# Side-chain replacements in a nanobody against an ASCH domain-containing protein

The target is an ASCH domain-containing protein, possibly one domain of a longer chain.

Target sequence: MKYKVGDVVLVETFAGPKVHVRLKKRILKPKNGWGADGWDAQLIYKKEVDTLRKNGVPYKKDTKPVVFVFDWHIIKRKR

Starting nanobody: QVQLQESGGGLVQPGGSLRLSCAASGRDFSDYDMGWFRQAPGKGREFVASISSGGSSTDYTDSVKGRFTISRDNAKNTMYLQMNNLKPEDTATYYCARYLTYNGKFVLNSRIHWGQGTQVTVSS

Predicted complex (target, then binder):
Amino acid sequence: MKYKVGDVVLVETFAGPKVHVRLKKRILKPKNGWGADGWDAQLIYKKEVDTLRKNGVPYKKDTKPVVFVFDWHIIKRKR
Amino acid sequence: QVQLQESGGGLVQPGGSLRLSCAASGRDFSDYDMGWFRQAPGKGREFVASISSGGSSTDYTDSVKGRFTISRDNAKNTMYLQMNNLKPEDTATYYCARYLTYNGKFVLNSRIHWGQGTQVTVSS
Repeated sequence: MKYKVGDVVLVETFAGPKVHVRLKKRILKPKNGWGADGWDAQLIYKKEVDTLRKNGVPYKKDTKPVVFVFDWHIIKRKR
Repeated sequence: QVQLQESGGGLVQPGGSLRLSCAASGRDFSDYDMGWFRQAPGKGREFVASISSGGSSTDYTDSVKGRFTISRDNAKNTMYLQMNNLKPEDTATYYCARYLTYNGKFVLNSRIHWGQGTQVTVSS
């Protein structure tokens, strides 16, 4: 199913809990570069952010950090 | 398996300086962003500084800006943290980390590789 800006989705983390992010910006694979399709996405639940900070996710100061999520890491839309 | 080894920690008086090093094994050092994190007893691991794979972009937590400088030497597979004007609140175990970013943002489901840590103690 196609996702859109503003959707809240459940995503995989590496060796950690699944968490929810709000999709912020569609990022398409560069025409002549490496990468894959995904999203700039924002963590939205404080408890999940706190858990990830305990695990050392590398972001500096935002209680709602923006991260990148590849399409294949999206499990499902929350709604 | 990538191995990261920190060195350069120690005991220093307030106002002093230390230089931390993080040596990485493997051939792909220049492909990854690197960072320094610290953890004081009873607290979570907090971000200190990061440096992009090519070394052109750096970032710092507010409490260390102007005092700490992150750098890397891709030819030597080594990252550094120059810590000046150290304060007691800088006391922590310092860890280096290697991780993937895309468009400057951490790739959420990417593996973070951690060093074992080096102790920095700032005390009279």

The site takes in the target strand from Val66 to Phe70, nearby His73, the segment from Glu12 to Phe14, and loops around Pro30 and Pro58. The nanobody, numbered sequentially like the target, binds mainly through CDR3, whose Phe106 and Leu108 make backbone hydrogen bonds with target Phe68. All structures and outcomes here are computed predictions, and none has been measured.

1. Relative to the starting design, p.Tyr102Val, p.Val107Ile and p.Asn109Lys, all in CDR3, are predicted to make a better binder. Val102 gives up the tyrosine's hydrogen bond to the target Trp34 backbone and trades target Ile27 and Gly35 for Pro30 and Asn32, keeping Phe68. Ile107 lies against target Phe68 and Phe70, as the valine does. Lys109 loses a hydrogen bond to the target Phe14 backbone but forms a salt bridge with Glu12. The pairing plausibly helps, though credit cannot be divided. All three are carried forward.

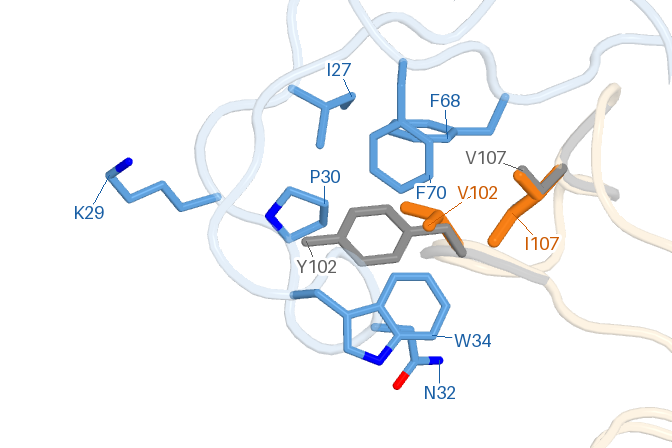
p.Tyr102Val and p.Val107Ile near target Pro30, Phe68 and Phe70, with old side chains gray, new ones orange and target residues blue. Dashes in these pictures mark polar contacts in a single prediction; a bond that most other predictions lack is treated as absent in the text.

2. Following p.Asp59Ser in CDR2, with p.Phe106Leu and p.Ser110Arg in CDR3, predicted binding is sharply reduced. The variant has no reliable placement, so only the old contacts offer clues. Serine cannot keep Asp59's salt bridge to target Lys60, and leucine removes a ring resting on target Val57, Pro58 and Tyr59. Ser110 only grazes target Phe14. Any of the three could be responsible.

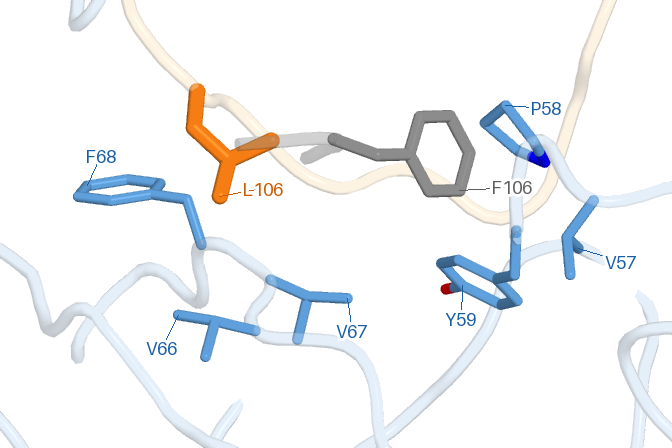
p.Phe106Leu, overlaid on the earlier design's pose, with target Val57, Pro58, Tyr59 and Phe68.

3. Were the binder to take on p.Leu108Phe and p.Ser110Tyr, the expected result would be a large loss of binding. No dependable pose emerges. Leu108 sits against target Thr13, Val67 and Val69, where a rigid ring may fit poorly and disturb the backbone pairing, although the bulk added at binder position 110 could also matter.

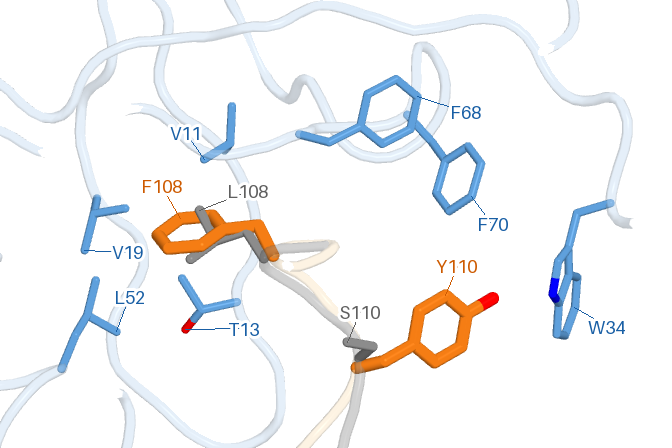
p.Leu108Phe and p.Ser110Tyr with target Val11, Thr13, Phe68 and Phe70.

4. Relative to the best design so far, p.Ile107Trp with p.Ser110Phe gives a much poorer binder in the model. Its position on the target is uncertain. Ile107 already covers target Phe68 and Phe70, and I suspect that one or both of the new rings need more room than is available.

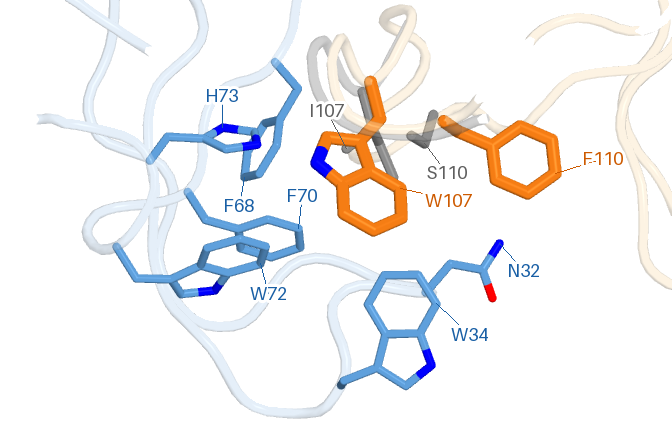
p.Ile107Trp and p.Ser110Phe near target Trp34, Phe68, Phe70 and Trp72.

5. Following p.Asp31Ile in CDR1, computed binding is essentially unaltered. Neither side chain makes a persistent contact with the target, which presumably explains why exchanging a charge for a hydrocarbon matters so little. The replacement is not kept.

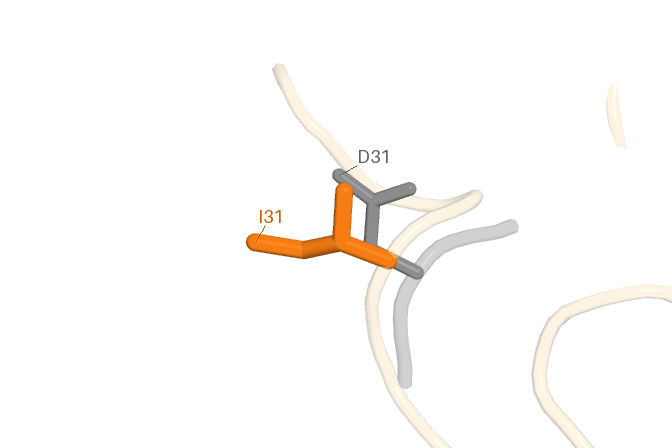
p.Asp31Ile, with no target residue close enough to be drawn.

6. With p.Tyr99Ser and p.Phe106Leu, the predicted result would be a severe loss of binding. The model cannot place this variant with confidence. Both original CDR3 rings touch target Pro58, and aromatic faces stack well on proline, so removing them together probably strips that loop of much of its cover.

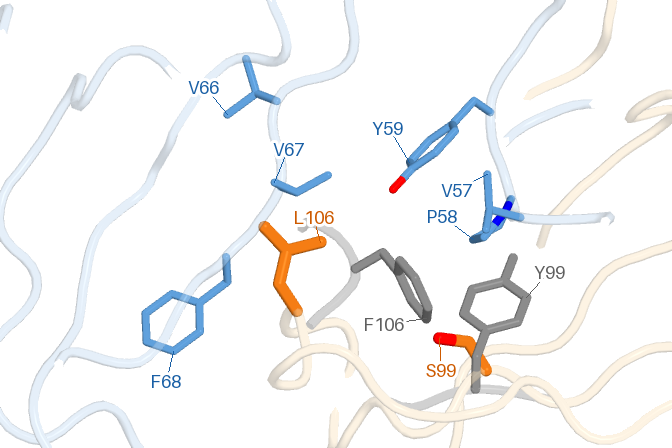
p.Phe106Leu and p.Tyr99Ser, overlaid on the earlier design's pose, around target Val57, Pro58 and Tyr59.

7. Against the best design so far, p.Leu108Glu is predicted to make a far poorer binder. There is no trustworthy pose, but here a single replacement is responsible. Leucine suits target Val67, Val69 and the methyl group of Thr13. A carboxylate in the same place would likely have to shed its water without finding a positive partner.

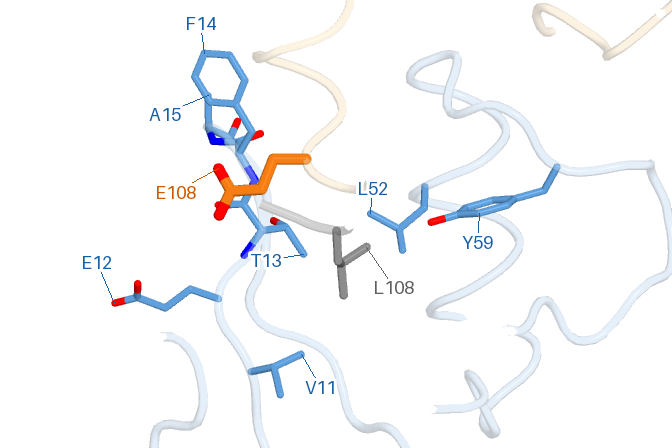
p.Leu108Glu, overlaid on the earlier design's pose, near target Val11, Thr13 and Leu52.

8. After p.Tyr99Trp, p.Val102Tyr and p.Phe106Val, modelled binding is greatly reduced. Trp99 still touches target Pro58, and Tyr102 returns to target Ile27 and Gly35, leaving Pro30 and Asn32. Val106 keeps the backbone hydrogen bond to target Phe68 but loses its packing against Val57, Pro58 and Tyr59. That is the most evident damage, though it is not tested alone.

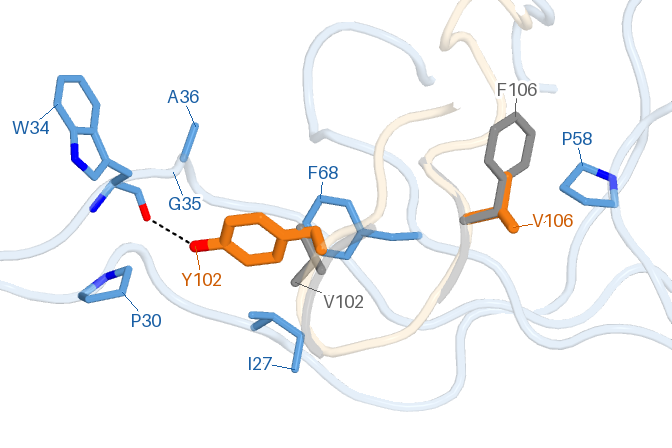
p.Val102Tyr and p.Phe106Val with target Ile27, Gly35, Pro58 and Phe68.

9. Should the binder take on p.Phe106Trp, p.Lys109Met and p.Arg111Lys, the prediction would be little change in binding. Trp106 preserves the phenylalanine's contacts and adds a hydrogen bond involving the backbone at target Tyr59. Met109 loses target Glu12 and Thr13, retaining only His73, while Lys111 stays on target Phe14 like the arginine. Gains and losses may be cancelling, and the set is not carried forward.

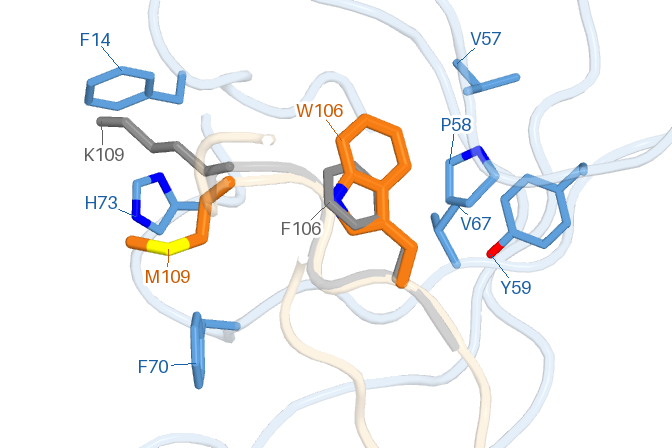
p.Phe106Trp and p.Lys109Met with target Val57, Pro58, Tyr59 and His73.

10. Compared with the best design so far, p.Val102Ile and p.Ile112Thr are expected to make a better binder. Ile102 keeps target Pro30 and Phe68 but leaves Asn32. Thr112, late in CDR3, keeps target Pro58 but leaves Val57. Meanwhile, binder framework residue Trp114 gains a contact with target Pro58 and a hydrogen bond to the Gly56 backbone. Perhaps the smaller threonine lets it settle closer, though either replacement could supply the gain. Both are retained.

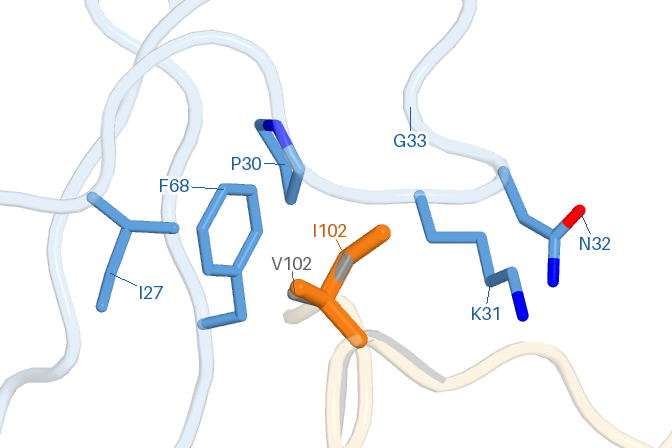
p.Val102Ile beside target Pro30, Asn32 and Phe68.

11. Following p.Lys105Arg and p.Lys109Asn, predicted binding falls steeply. In CDR3, Arg105 preserves the lysine's salt bridge to target Asp40 and its packing on Val66, Val67 and Phe68. Asn109 hydrogen-bonds to target His73 but loses Thr13 and the salt bridge to Glu12, and binder Trp114 slips off target Pro58. The contacts point more toward position 109, without clearing the arginine.

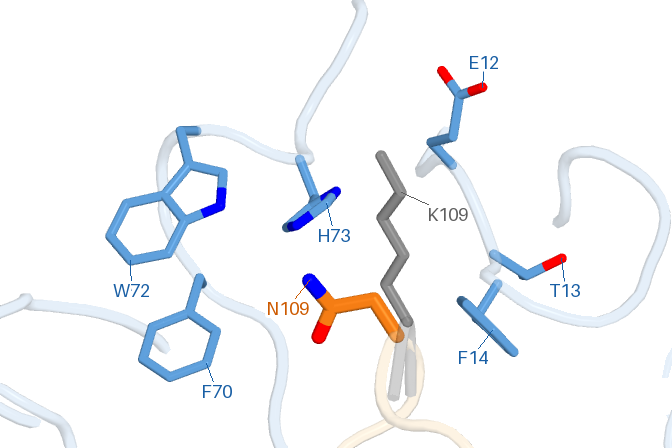
p.Lys109Asn with target Glu12, Thr13 and His73.

12. Were the binder to adopt p.Arg111Lys, the computed result would be an improvement in binding. Both side chains are positive and both lie against target Phe14, so the contacts do not explain the gain. It does belong to this replacement alone, and Lys111 joins the best design so far.

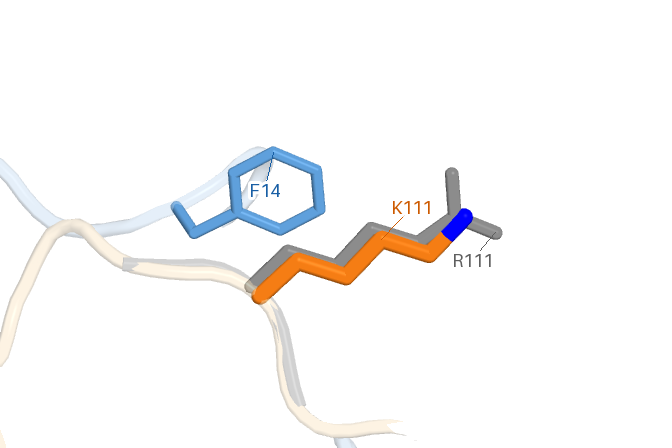
p.Arg111Lys beside target Phe14.

13. Relative to the best design so far, p.Ser50Asn, p.Ile107Tyr and p.Lys109Glu make a much weaker predicted binder. No convincing pose is found. Ser50, in CDR2, only brushes target Lys60, and Ile107 rests on target Phe70, where tyrosine may be too bulky. Glu109 would put a negative charge beside target Glu12, making repulsion a reasonable suspect among the three.

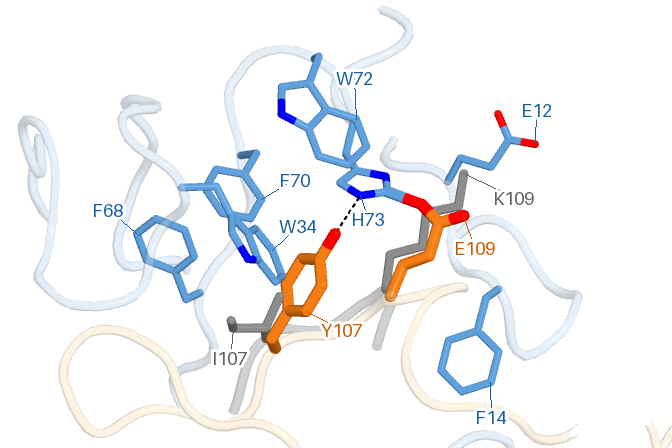
p.Lys109Glu and p.Ile107Tyr with target Glu12, Phe70 and His73.

14. Following p.Lys109Tyr, p.Ser110Asn and p.Thr112Asp, expected binding is heavily reduced. The binding mode is left unresolved. Tyrosine cannot form a salt bridge with target Glu12, and aspartate would bring a charge to the nonpolar ring of target Pro58. The share due to Asn110, at a position with so little contact, is unknown.

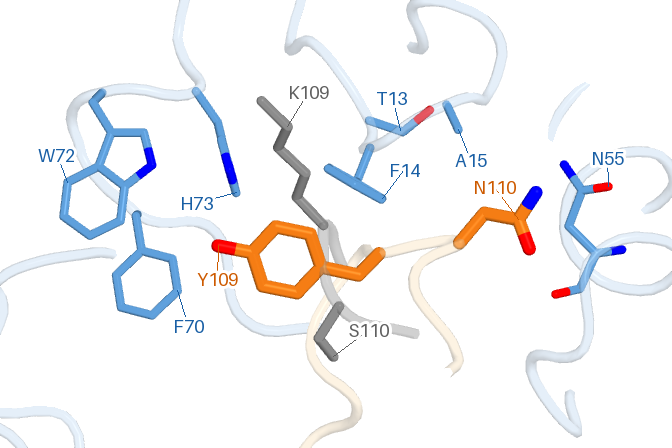
p.Lys109Tyr and p.Ser110Asn near target Thr13, Phe14 and His73.

15. With p.Lys105Thr and p.Leu108Phe, the modelled result would be a major loss of binding. The variant cannot be docked with any certainty. Threonine lacks the charge and reach of Lys105, which lies along target Asp40, Val66, Val67 and Phe68. Phe108 fares as badly here as in trial 3, suggesting a poor fit, although it has company both times.

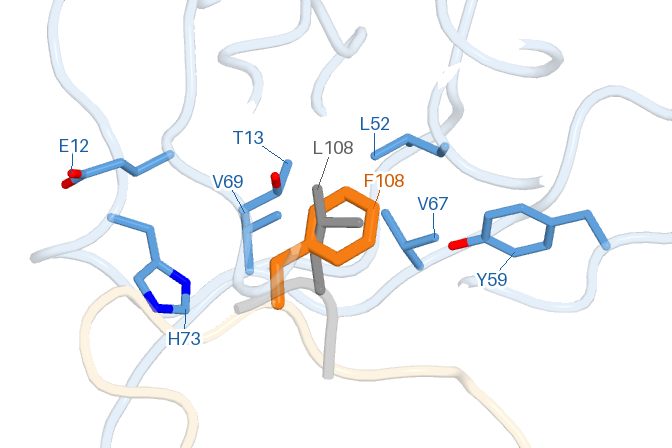
p.Leu108Phe among target Thr13, Leu52, Val67 and Val69.

16. Set against the best design so far, p.Lys109Asn is predicted to make a far poorer binder. Asn109 touches target Thr13 and hydrogen-bonds to His73, but loses Glu12 altogether. This replacement is therefore probably enough to account for trial 11. The missing salt bridge may be only part of the reason, since Met109 also lacks it and is tolerated alongside other changes in trial 9. Side-chain length may count too.

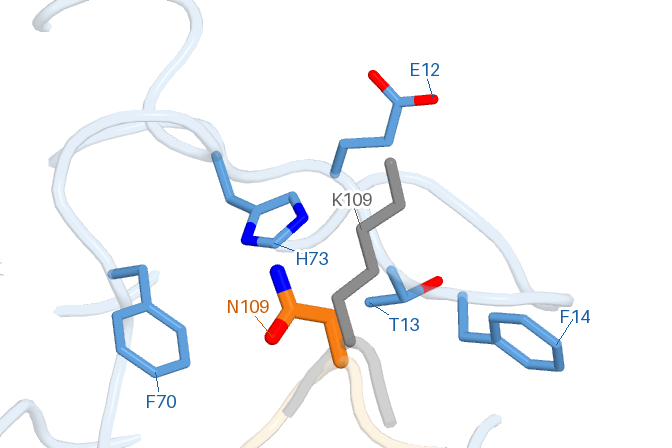
p.Lys109Asn near target Glu12, Thr13, Phe14 and His73.

17. After p.Ile102Trp, p.Phe106Leu and p.Leu108Tyr, computed binding is drastically reduced. No credible pose remains. Tryptophan may crowd target Pro30 and Phe68, while the other two replacements alter both residues that pair with the target Phe68 backbone. Their effects cannot be separated, but they echo earlier losses with leucine at binder position 106 and a ring at 108.

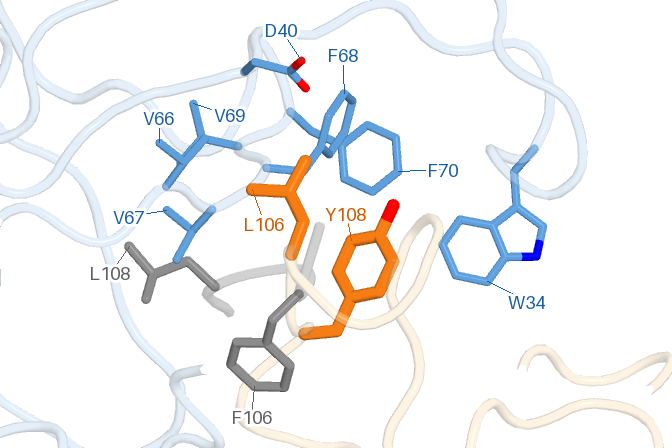
p.Leu108Tyr and p.Phe106Leu, overlaid on the earlier design's pose, along target Val66 to Phe70.

The best design overall comes from trial 12 and carries p.Tyr102Ile, p.Val107Ile, p.Asn109Lys, p.Arg111Lys and p.Ile112Thr. It is predicted to bind far better than the starting nanobody, with a confidently modelled interface.

Final nanobody: QVQLQESGGGLVQPGGSLRLSCAASGRDFSDYDMGWFRQAPGKGREFVASISSGGSSTDYTDSVKGRFTISRDNAKNTMYLQMNNLKPEDTATYYCARYLTINGKFILKSKTHWGQGTQVTVSS

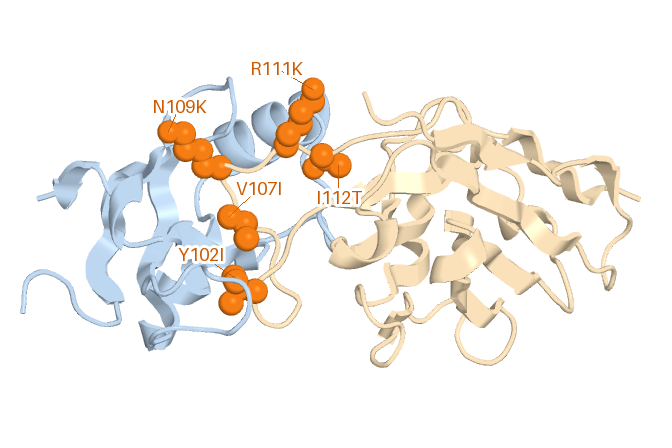
The final complex, with the target pale blue, the binder pale orange and side chains that differ from the start shown as orange spheres.

The predictions favor a CDR3 that pairs its backbone with target Phe68, with an aromatic residue at binder position 106 covering target Val57 and Pro58, and leucine at 108 against target Thr13, Val67 and Val69. Binder Phe37, Tyr99, Thr112 and Trp114 complete the packing around target Pro58. Isoleucines at binder positions 102 and 107 suit target Pro30, Phe68 and Phe70, though neither is tested alone. Lysine is favored at binder position 109 opposite target Glu12, at 111 against target Phe14 and, less certainly, at 105 near target Asp40, while binder Asp59 pairs with target Lys60.

The clearest things to avoid in the binder are glutamate at 108 and asparagine at 109. Smaller aliphatic residues at 106, rings at 107 or 108, and anything larger than serine at 110 also accompany large predicted losses, but only in combination with other replacements.